A nanobody against a DUF1697 domain-containing protein

A phenylalanine wedged between two prolines was the most distinctive residue of this site, on a DUF1697 domain-containing protein from Kordiimonadales. Nearby lay a strand and a stretch of loop and helix rich in charged residues.

The target: MTVWIALFRGINVGGNNIVPMKELRTLLEGIGFSGVQTYIQSGNAVFSSSETSAEKIRTLILKSVEEKFGFTTKIMMLQRDELEAAVSANPFPEGEADPKMLHLFFLGARPENTDLAVFDQWKKDSESIALIGDVFYLHAREGIGRSKTAERAERLLAVSATARNWRSSCKILELAQSV

The starting nanobody: QVQLVESGGGLVQAGGSLRLSCAVSGRTSSSYLFGWFRQAPGKEREFVAGIRWKGDKTYVADSAKGRFTISRDNAKNSVYLQMDSLKPEDTALYYCAASQASTTNPYGTERLYQYWGQGTQVTVSS

Folding the sequences together gives this model.
Amino acid sequence: MTVWIALFRGINVGGNNIVPMKELRTLLEGIGFSGVQTYIQSGNAVFSSSETSAEKIRTLILKSVEEKFGFTTKIMMLQRDELEAAVSANPFPEGEADPKMLHLFFLGARPENTDLAVFDQWKKDSESIALIGDVFYLHAREGIGRSKTAERAERLLAVSATARNWRSSCKILELAQSV
Amino acid sequence: QVQLVESGGGLVQAGGSLRLSCAVSGRTSSSYLFGWFRQAPGKEREFVAGIRWKGDKTYVADSAKGRFTISRDNAKNSVYLQMDSLKPEDTALYYCAASQASTTNPYGTERLYQYWGQGTQVTVSS
């Protein structure tokens, strides 16, 4: 049995792509996943399965969501150990006291170019960035909402990215550890 | 990709001086961090001093403050650690390290550094 984490993108945003969390849990249980839990409306699900292929799991969930709710979404798949490693590797411990301003961007592939100097023209002096493994860390001391660094991360890294702040990342890990 | 080669280590009497050199090759950026770390036998690796490749900010650990100076030679693509007033407790394997991170207050958090040299031994006899 493997403990999986599914991070949804673009559900329950501005009245669009509505997925009630109870219906999402029922959908995931109907696929055959066990220990299903969700966290907040942005769509963070944890569950266990004997399946070891992230791509097969993602495909099953995407198909089931489209069949039930009529839209296509994006999902970042992680194993519990991957999220645990990302939290442990946090290079900005001062940002833990500021957990809504510290973000983990989980990358869909390993960036081929890891030279973060590409961010120099966009990054504010108040922001700290690091790339460790497949996770891009951003501590945006003035907030993420107007951060050009956050806005441009996918383009500059040339890979897909799904962001969660430190508070959410830690809570999702707690849920994954309870499965 | 960055390659780092340390030199300048050796045996020295307490109170003496050594200058460590770190030759830097490969792709670099003005925003990169370079640092010296050391590991004494049986101890955790610890930060000694750091510098931004741009050269505008340096940091020295409290244990080395006033005795060690980090500097950069842009023309030679090198980072130096000048170590003065050496003590037996400075005995360690010294590593040059580099980081792509861009930080407002770069401390010696080891996990920030992706590129490491092989190390150069410094031995300070009493």
């Amino acid at each position: 049995m493997t403990v999986w984490i599914a991070l949804f993108r673009g559900i329950n945003v501005g009245g669009n792509n509505i997925v009630p969390m109870k219906e999402l849990r029922t959908l995931l249980e109907g696929i055959g996943f066990s220990g299903v839990q969700t966290y907040i409306q942005s769509g963070n699900a944890v569950f266990s399965s004997s399946e070891t292929s992230a791509e097969k799991i993602r495909t099953l969930i995407l198909k089931s969501v489209e069949e039930k709710f009529g839209f296509t979404t994006k999902i970042m798949m992680l194993q519990r150990d991957e999220l645990e490693a990302a939290v442990s590797a946090n290079p900005f411990p001062e940002g833990e006291a500021d957990p809504k301003m510290l973000h983990l961007f989980f990358l869909g592939a390993r960036p081929e170019n890891t030279d973060l100097a590409v961010f120099d023209q966009w990054k504010k002096d108040s922001e700290s960035i690091a790339l460790i493994g497949d996770v891009f860390y951003l501590h945006a001391r003035e907030g993420i909402g107007r951060s050009k660094t956050a806005e441009r991360a996918e383009r500059l890294l040339a890979v897909s990215a799904t962001a969660r702040n430190w508070r959410s990342s830690c809570k999702i890990l707690e849920l994954a550890q309870s499965v | 990709q960055v390659q780092l080669v340390e030199s300048g280590g050796g045996l020295v009497q307490a109170g003496g001086s050594l200058r460590l050199s770190c030759a830097v090759s490969g792709r670099t950026s003005s925003s990169y961090l370079f640092g010296w770390f050391r590991q004494a036998p049986g101890k955790e690796r610890e930060f000694v001093a750091g510098i931004r490749w741009k050269g505008d900010k340096t940091y020295v650990a409290d244990s080395a403050k006033g005795r060690f100076t980090i500097s950069r030679d842009n023309a030679k693509n090198s980072v130096y650690l000048q170590m003065d007033s050496l003590k037996p407790e400075d005995t360690a394997l010294y590593y040059c390290a580099a980081s792509q991170a861009s930080t407002t207050n770069p401390y010696g958090t080891e996990r920030l550094y992706q590129y490491w040299g092989q190390g150069t031994q410094v031995t300070v006899s009493s």

Every structure and change in binding here was predicted, and none was measured. Numbering runs sequentially along each chain, without an antibody scheme.

The binder began by gripping through CDR3. Its S102 paired backbones with the target's I129, Q100 hydrogen-bonded to the backbone of the target's T114, and R111 and L112 rested on the target's P91. Each candidate was built on the best design so far, the incumbent, and compared with it.

We began with R111→K and L112→I in CDR3, and the prediction was worse binding. R111 had lain along the target's A89 to P91, hydrogen-bonding to the N90 backbone. Lysine keeps the charge but has fewer hydrogen-bond donors, and isoleucine branches earlier than leucine. Either might have spoiled the fit, but no reliable pose emerged, and both were dropped.

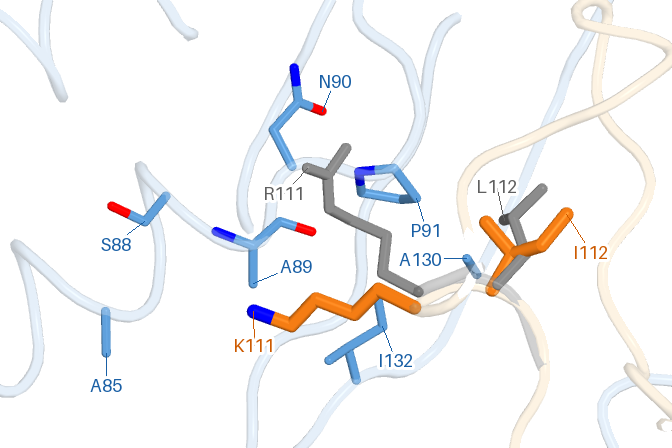
R111→K and L112→I overlaid on the earlier pose, with old side chains gray, new ones orange, and target residues, including A89, N90 and P91, blue. Only one of the repeated predictions is pictured each time, with dashes for its possible hydrogen bonds; the text goes by what most predictions agree on, which may be fewer bonds.

For W53→R in CDR2 and P106→L in CDR3, the predicted summary was a large setback. Neither original residue had steadily touched the target, and the candidate could not be placed with confidence, so contacts offered no explanation. The incumbent stayed.

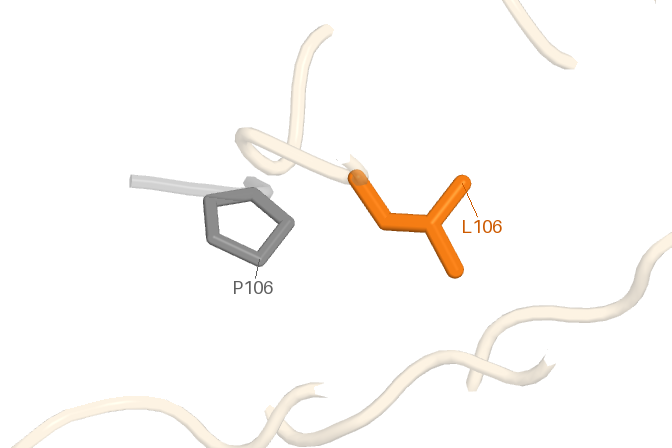
P106→L, with no target residue near enough to draw.

The candidate with T104→E and R111→F in CDR3 behaved, in the model, as a badly compromised binder. T104 had hydrogen-bonded to the target's S128 and R141. Glutamate might seem a natural partner for that arginine, but phenylalanine could not replace R111's bond to the target's N90. The pose was uncertain, and the pair was discarded.

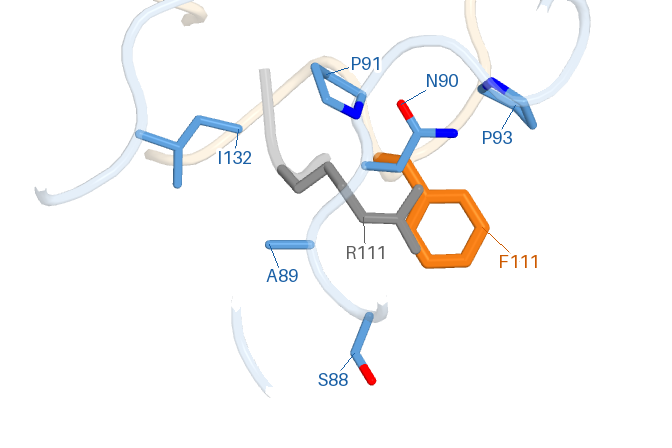
R111→F beside the target's A89, N90, P91 and P93.

With T109→N and Q114→E in CDR3, the predicted interaction benefited. Both positions had only grazed the target. Now N109 hydrogen-bonded to the backbone of the target's P91, while E114 formed a salt bridge with the target's R110, leaned on I132 and bonded to the G133 backbone. Either could have helped, and both entered the incumbent.

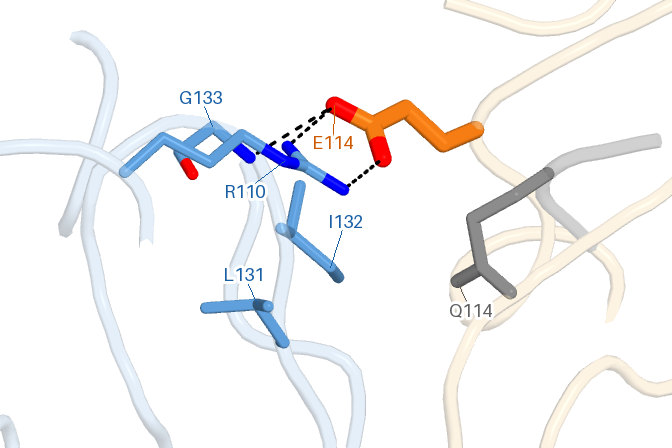
Q114→E among the target's R110, L131, I132 and G133.

With L33→I in CDR1 and N105→T in CDR3, the modelled complex seemed more tightly bound. Position 33 still made no steady contact, but T105 gained a hydrogen bond to the target's E94. Elsewhere, the binder's K54 and R111 formed salt bridges with the target's D120 and E96, and the binder's Y115 bonded to the target's R110, suggesting a broader settling of the interface. Both substitutions were kept.

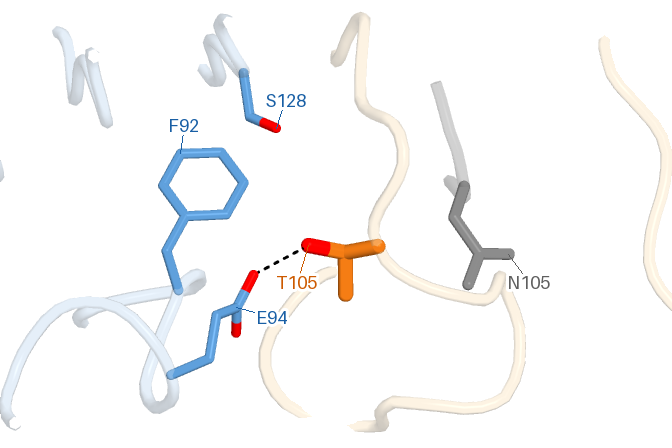
N105→T near the target's F92, E94 and S128.

The CDR3 pair Q100→Y and Y115→A was predicted to be strongly affinity-lowering. Q100 had been nestled against the target's L116, bonding to its backbone and that of L131. A rigid ring may not have fitted there, and alanine could not reproduce Y115's bond to the target's R110. No dependable pose was found, and neither was retained.

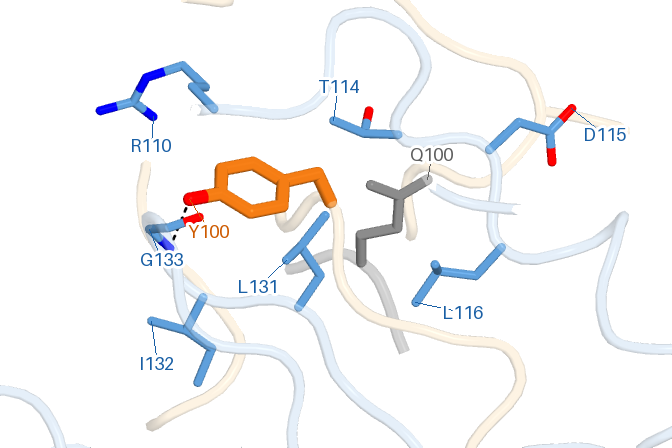
Q100→Y amid the target's T114, D115, L116 and L131.

For S102→M and E114→D in CDR3, the computed call was far worse. Methionine added packing on the target's L116 and A117, but the shorter aspartate lost all of E114's steady contacts. The pose shifted, and the binder's S29 and S30 let go of the target's D115. Those losses probably outweighed the extra packing, and the incumbent stood.

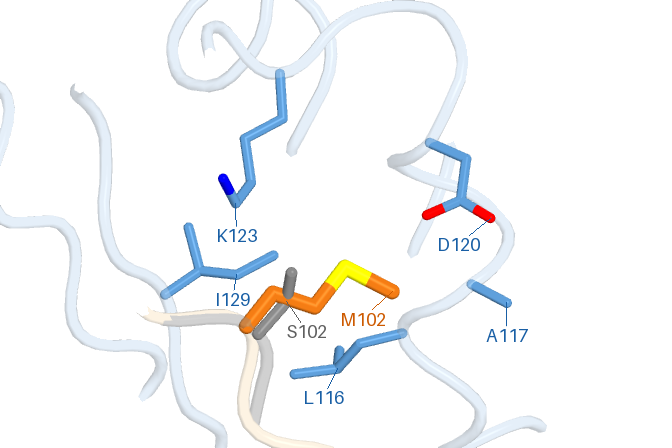
S102→M beside the target's L116, A117, K123 and I129.

For S29→W in CDR1, with S102→D, T105→N and Y115→W in CDR3, the predicted summary was an improvement. W29 traded a hydrogen bond to the target's D115 for packing across N113 to D115. D102 made a salt bridge with the target's K123, despite the like charge of D120 nearby. The restored N105 bonded to the target's E94 and R141, and W115 lay against the target's R110 instead of bonding to it. All were carried forward, sharing the credit.

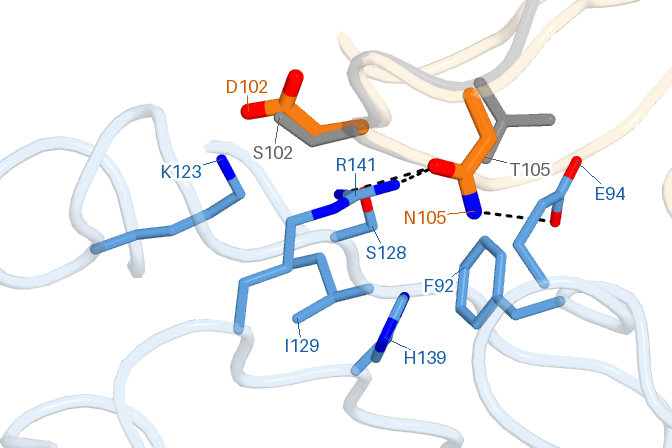
S102→D and T105→N near the target's E94, K123, I129 and R141.

The candidate with D102→R and W115→D in CDR3 behaved, in the model, as a compromised binder. R102 switched the salt bridge from the target's K123 to D120, while the binder's K54 lost its own bridge to D120, perhaps through competition. D115 in the binder made no steady contact where tryptophan had covered the target's R110. The pair was rejected.

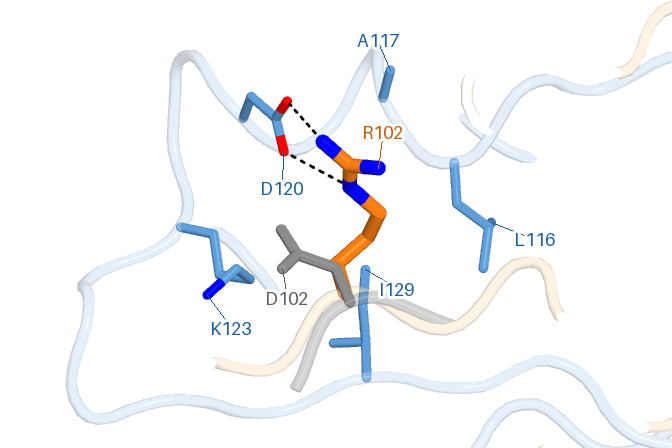
D102→R among the target's L116, D120, K123 and I129.

With S31→N in CDR1 and Q100→Y in CDR3, the predicted interaction suffered greatly. S31 had bonded to the target's D115 and the L116 backbone, and Q100 had also packed against L116. Enlarging both may have crowded that segment, though no trustworthy pose showed it. The incumbent remained, and tyrosine at 100 had now fared badly with different partners.

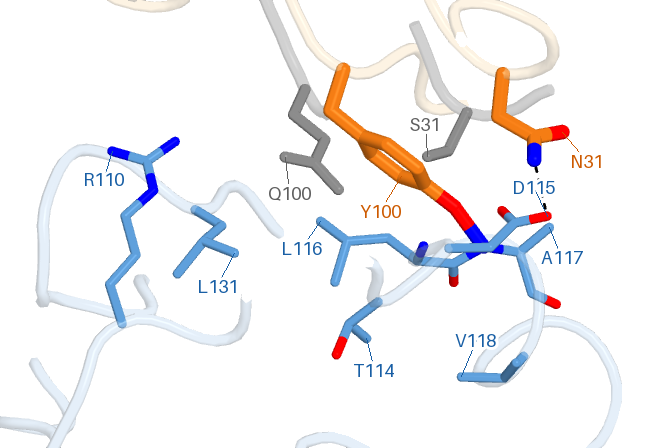
Q100→Y and S31→N around the target's T114, D115, L116 and L131.

With E114→Y and W115→Y in CDR3, the modelled complex seemed more tightly bound. Y114 gave up the salt bridge and laid its ring against the target's R110, I132 and G133. The restored Y115 hydrogen-bonded to the target's R110 and E112, and the binder's S99 gained a bond to the target's L131 backbone. A negative charge was apparently dispensable here, and this became the incumbent.

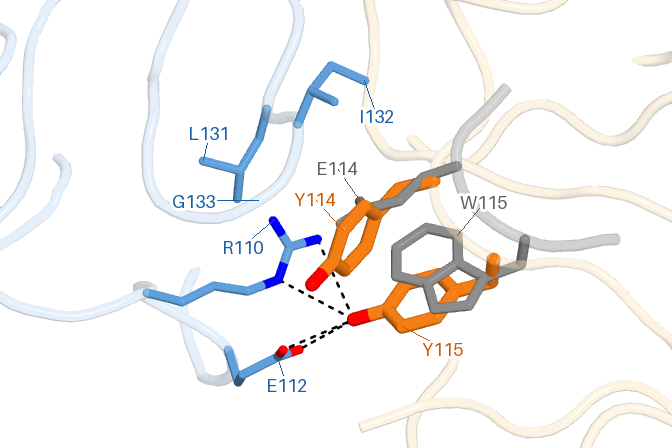
E114→Y and W115→Y beside the target's R110, E112, I132 and G133.

The CDR3 pair D102→E and Y113→E was predicted to be strongly affinity-lowering. Glutamate kept the charge at 102, but its extra length may have fitted poorly between the target's K123 and D120. Y113 had only brushed the target's I132, though it might have supported its own loop. With the pose unresolved, the cause stayed open, and both were dropped.

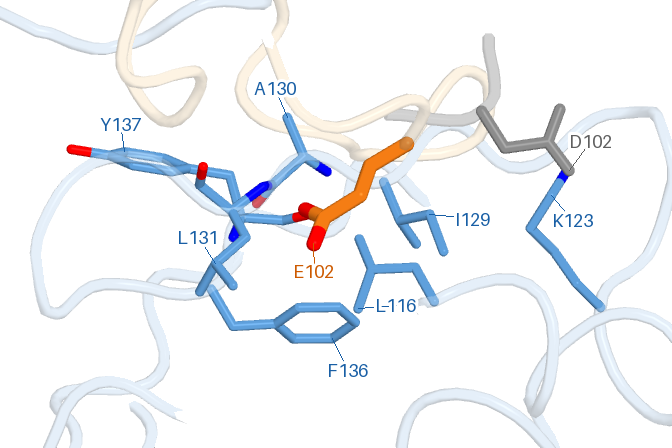
D102→E overlaid on the earlier pose, near the target's L116, K123 and I129.

For T103→S and Y114→M in CDR3, the computed call was far worse. T103 had both bonded to and packed against the target's S128. Serine lacks its methyl group, and flexible methionine lacks the flat face Y114 had offered the target's R110 and I132. Lost packing was plausible, but the placement was uncertain. The incumbent held.

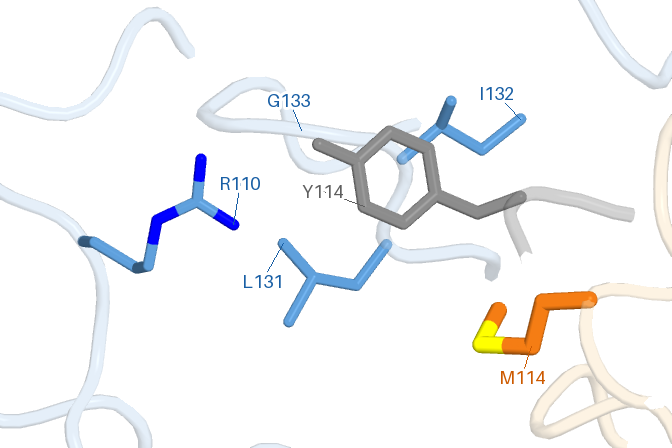
Y114→M next to the target's R110, L131, I132 and G133.

For W29→S in CDR1 and D102→S in CDR3, the predicted summary was a large setback. S29 regained its bond to the target's D115 but lost tryptophan's reach across E112 to T114. S102 kept the backbone pairing with the target's I129 but lost the bridge to K123. This double reversion suggested that at least one of the larger residues mattered, and both stayed.

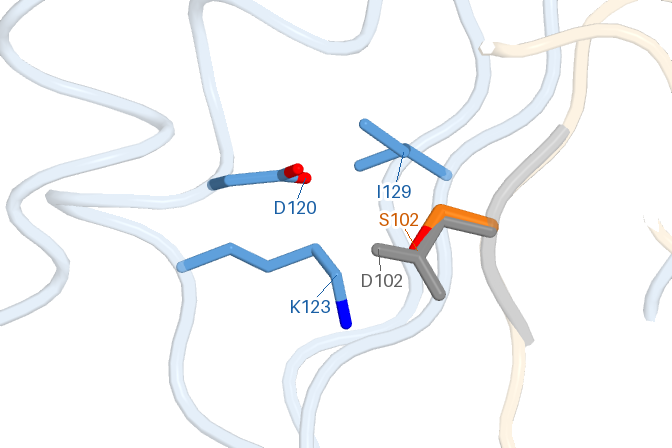
D102→S beside the target's D120, K123 and I129.

The candidate with Q100→S, R111→K, L112→Y and Y114→A in CDR3 behaved, in the model, as a badly compromised binder. The original side chains had engaged the target's L116, S88 to N90, P91 and F92, and R110 and I132, respectively. Shrinking some while reshaping others probably disturbed too much of the grip. No convincing pose resulted, and none was adopted.

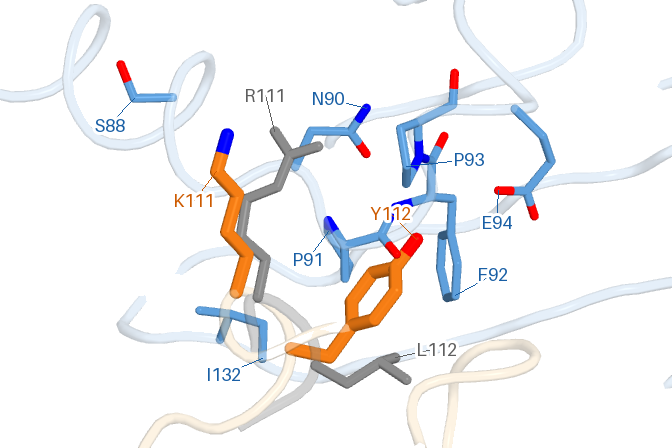
R111→K and L112→Y overlaid on the earlier pose, near the target's S88, N90, P91 and F92.

With W29→H in CDR1 and T104→E in CDR3, the predicted interaction suffered greatly. The smaller ring touched only the target's D115, and E104 stayed peripheral, forming no bridge to the target's R141. The binder's N105 also lost its bond to R141, and K54 its bridge to the target's D120. Reduced coverage may have contributed, and the incumbent was unchanged.

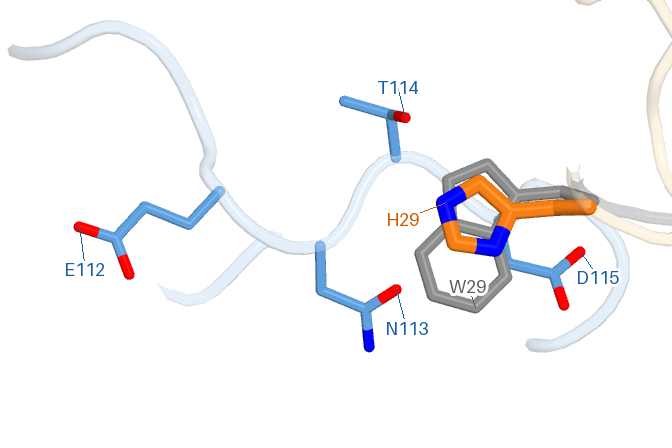
W29→H against the target's E112, N113, T114 and D115.

The best design overall was thus the candidate that introduced E114→Y and W115→Y. It differed from the start by S29→W, L33→I, S102→D, T109→N and Q114→Y, and was predicted to bind far better, with a confidently modelled interface.

Its sequence: QVQLVESGGGLVQAGGSLRLSCAVSGRTWSSYIFGWFRQAPGKEREFVAGIRWKGDKTYVADSAKGRFTISRDNAKNSVYLQMDSLKPEDTALYYCAASQADTTNPYGNERLYYYWGQGTQVTVSS

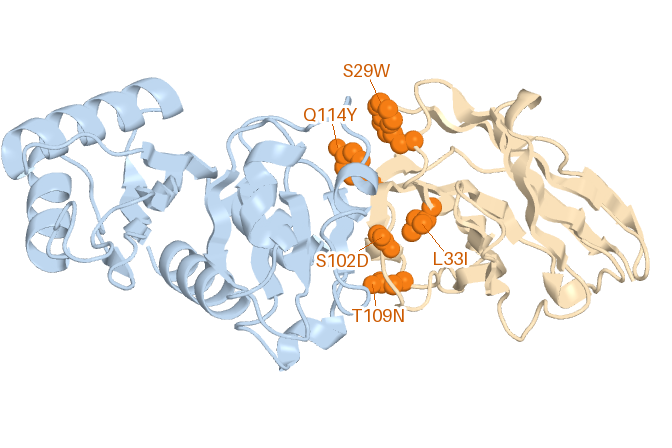
The final complex, with the target pale blue, the binder pale orange and side chains that differ from the start as orange spheres.

So what did this target want? Substitutions always came in groups, so each preference is an inference. The predictions favored a CDR3 running along the target's I129 to L131 strand through backbone hydrogen bonds, with glutamine at binder position 100, a short acid at 102 facing the target's K123, and threonine at 103. They favored aromatic cover at the edges: tryptophan at 29 over the target's N113 to D115, and tyrosines at 114 and 115 around the target's R110. Small serines at 30 and 31 held the target's D115, and lysine at 54 met the target's D120. Around the target's F92, they favored asparagines at 105 and 109 and arginine at 111 for hydrogen bonds, and leucine at 112 for packing.

The predictions disfavored candidates with tyrosine at 100, glutamate at 104, a smaller residue in place of W29 or Y114, or a replacement for R111. Even swaps that preserved charge appeared in losing candidates, suggesting that reach and shape mattered as much as charge.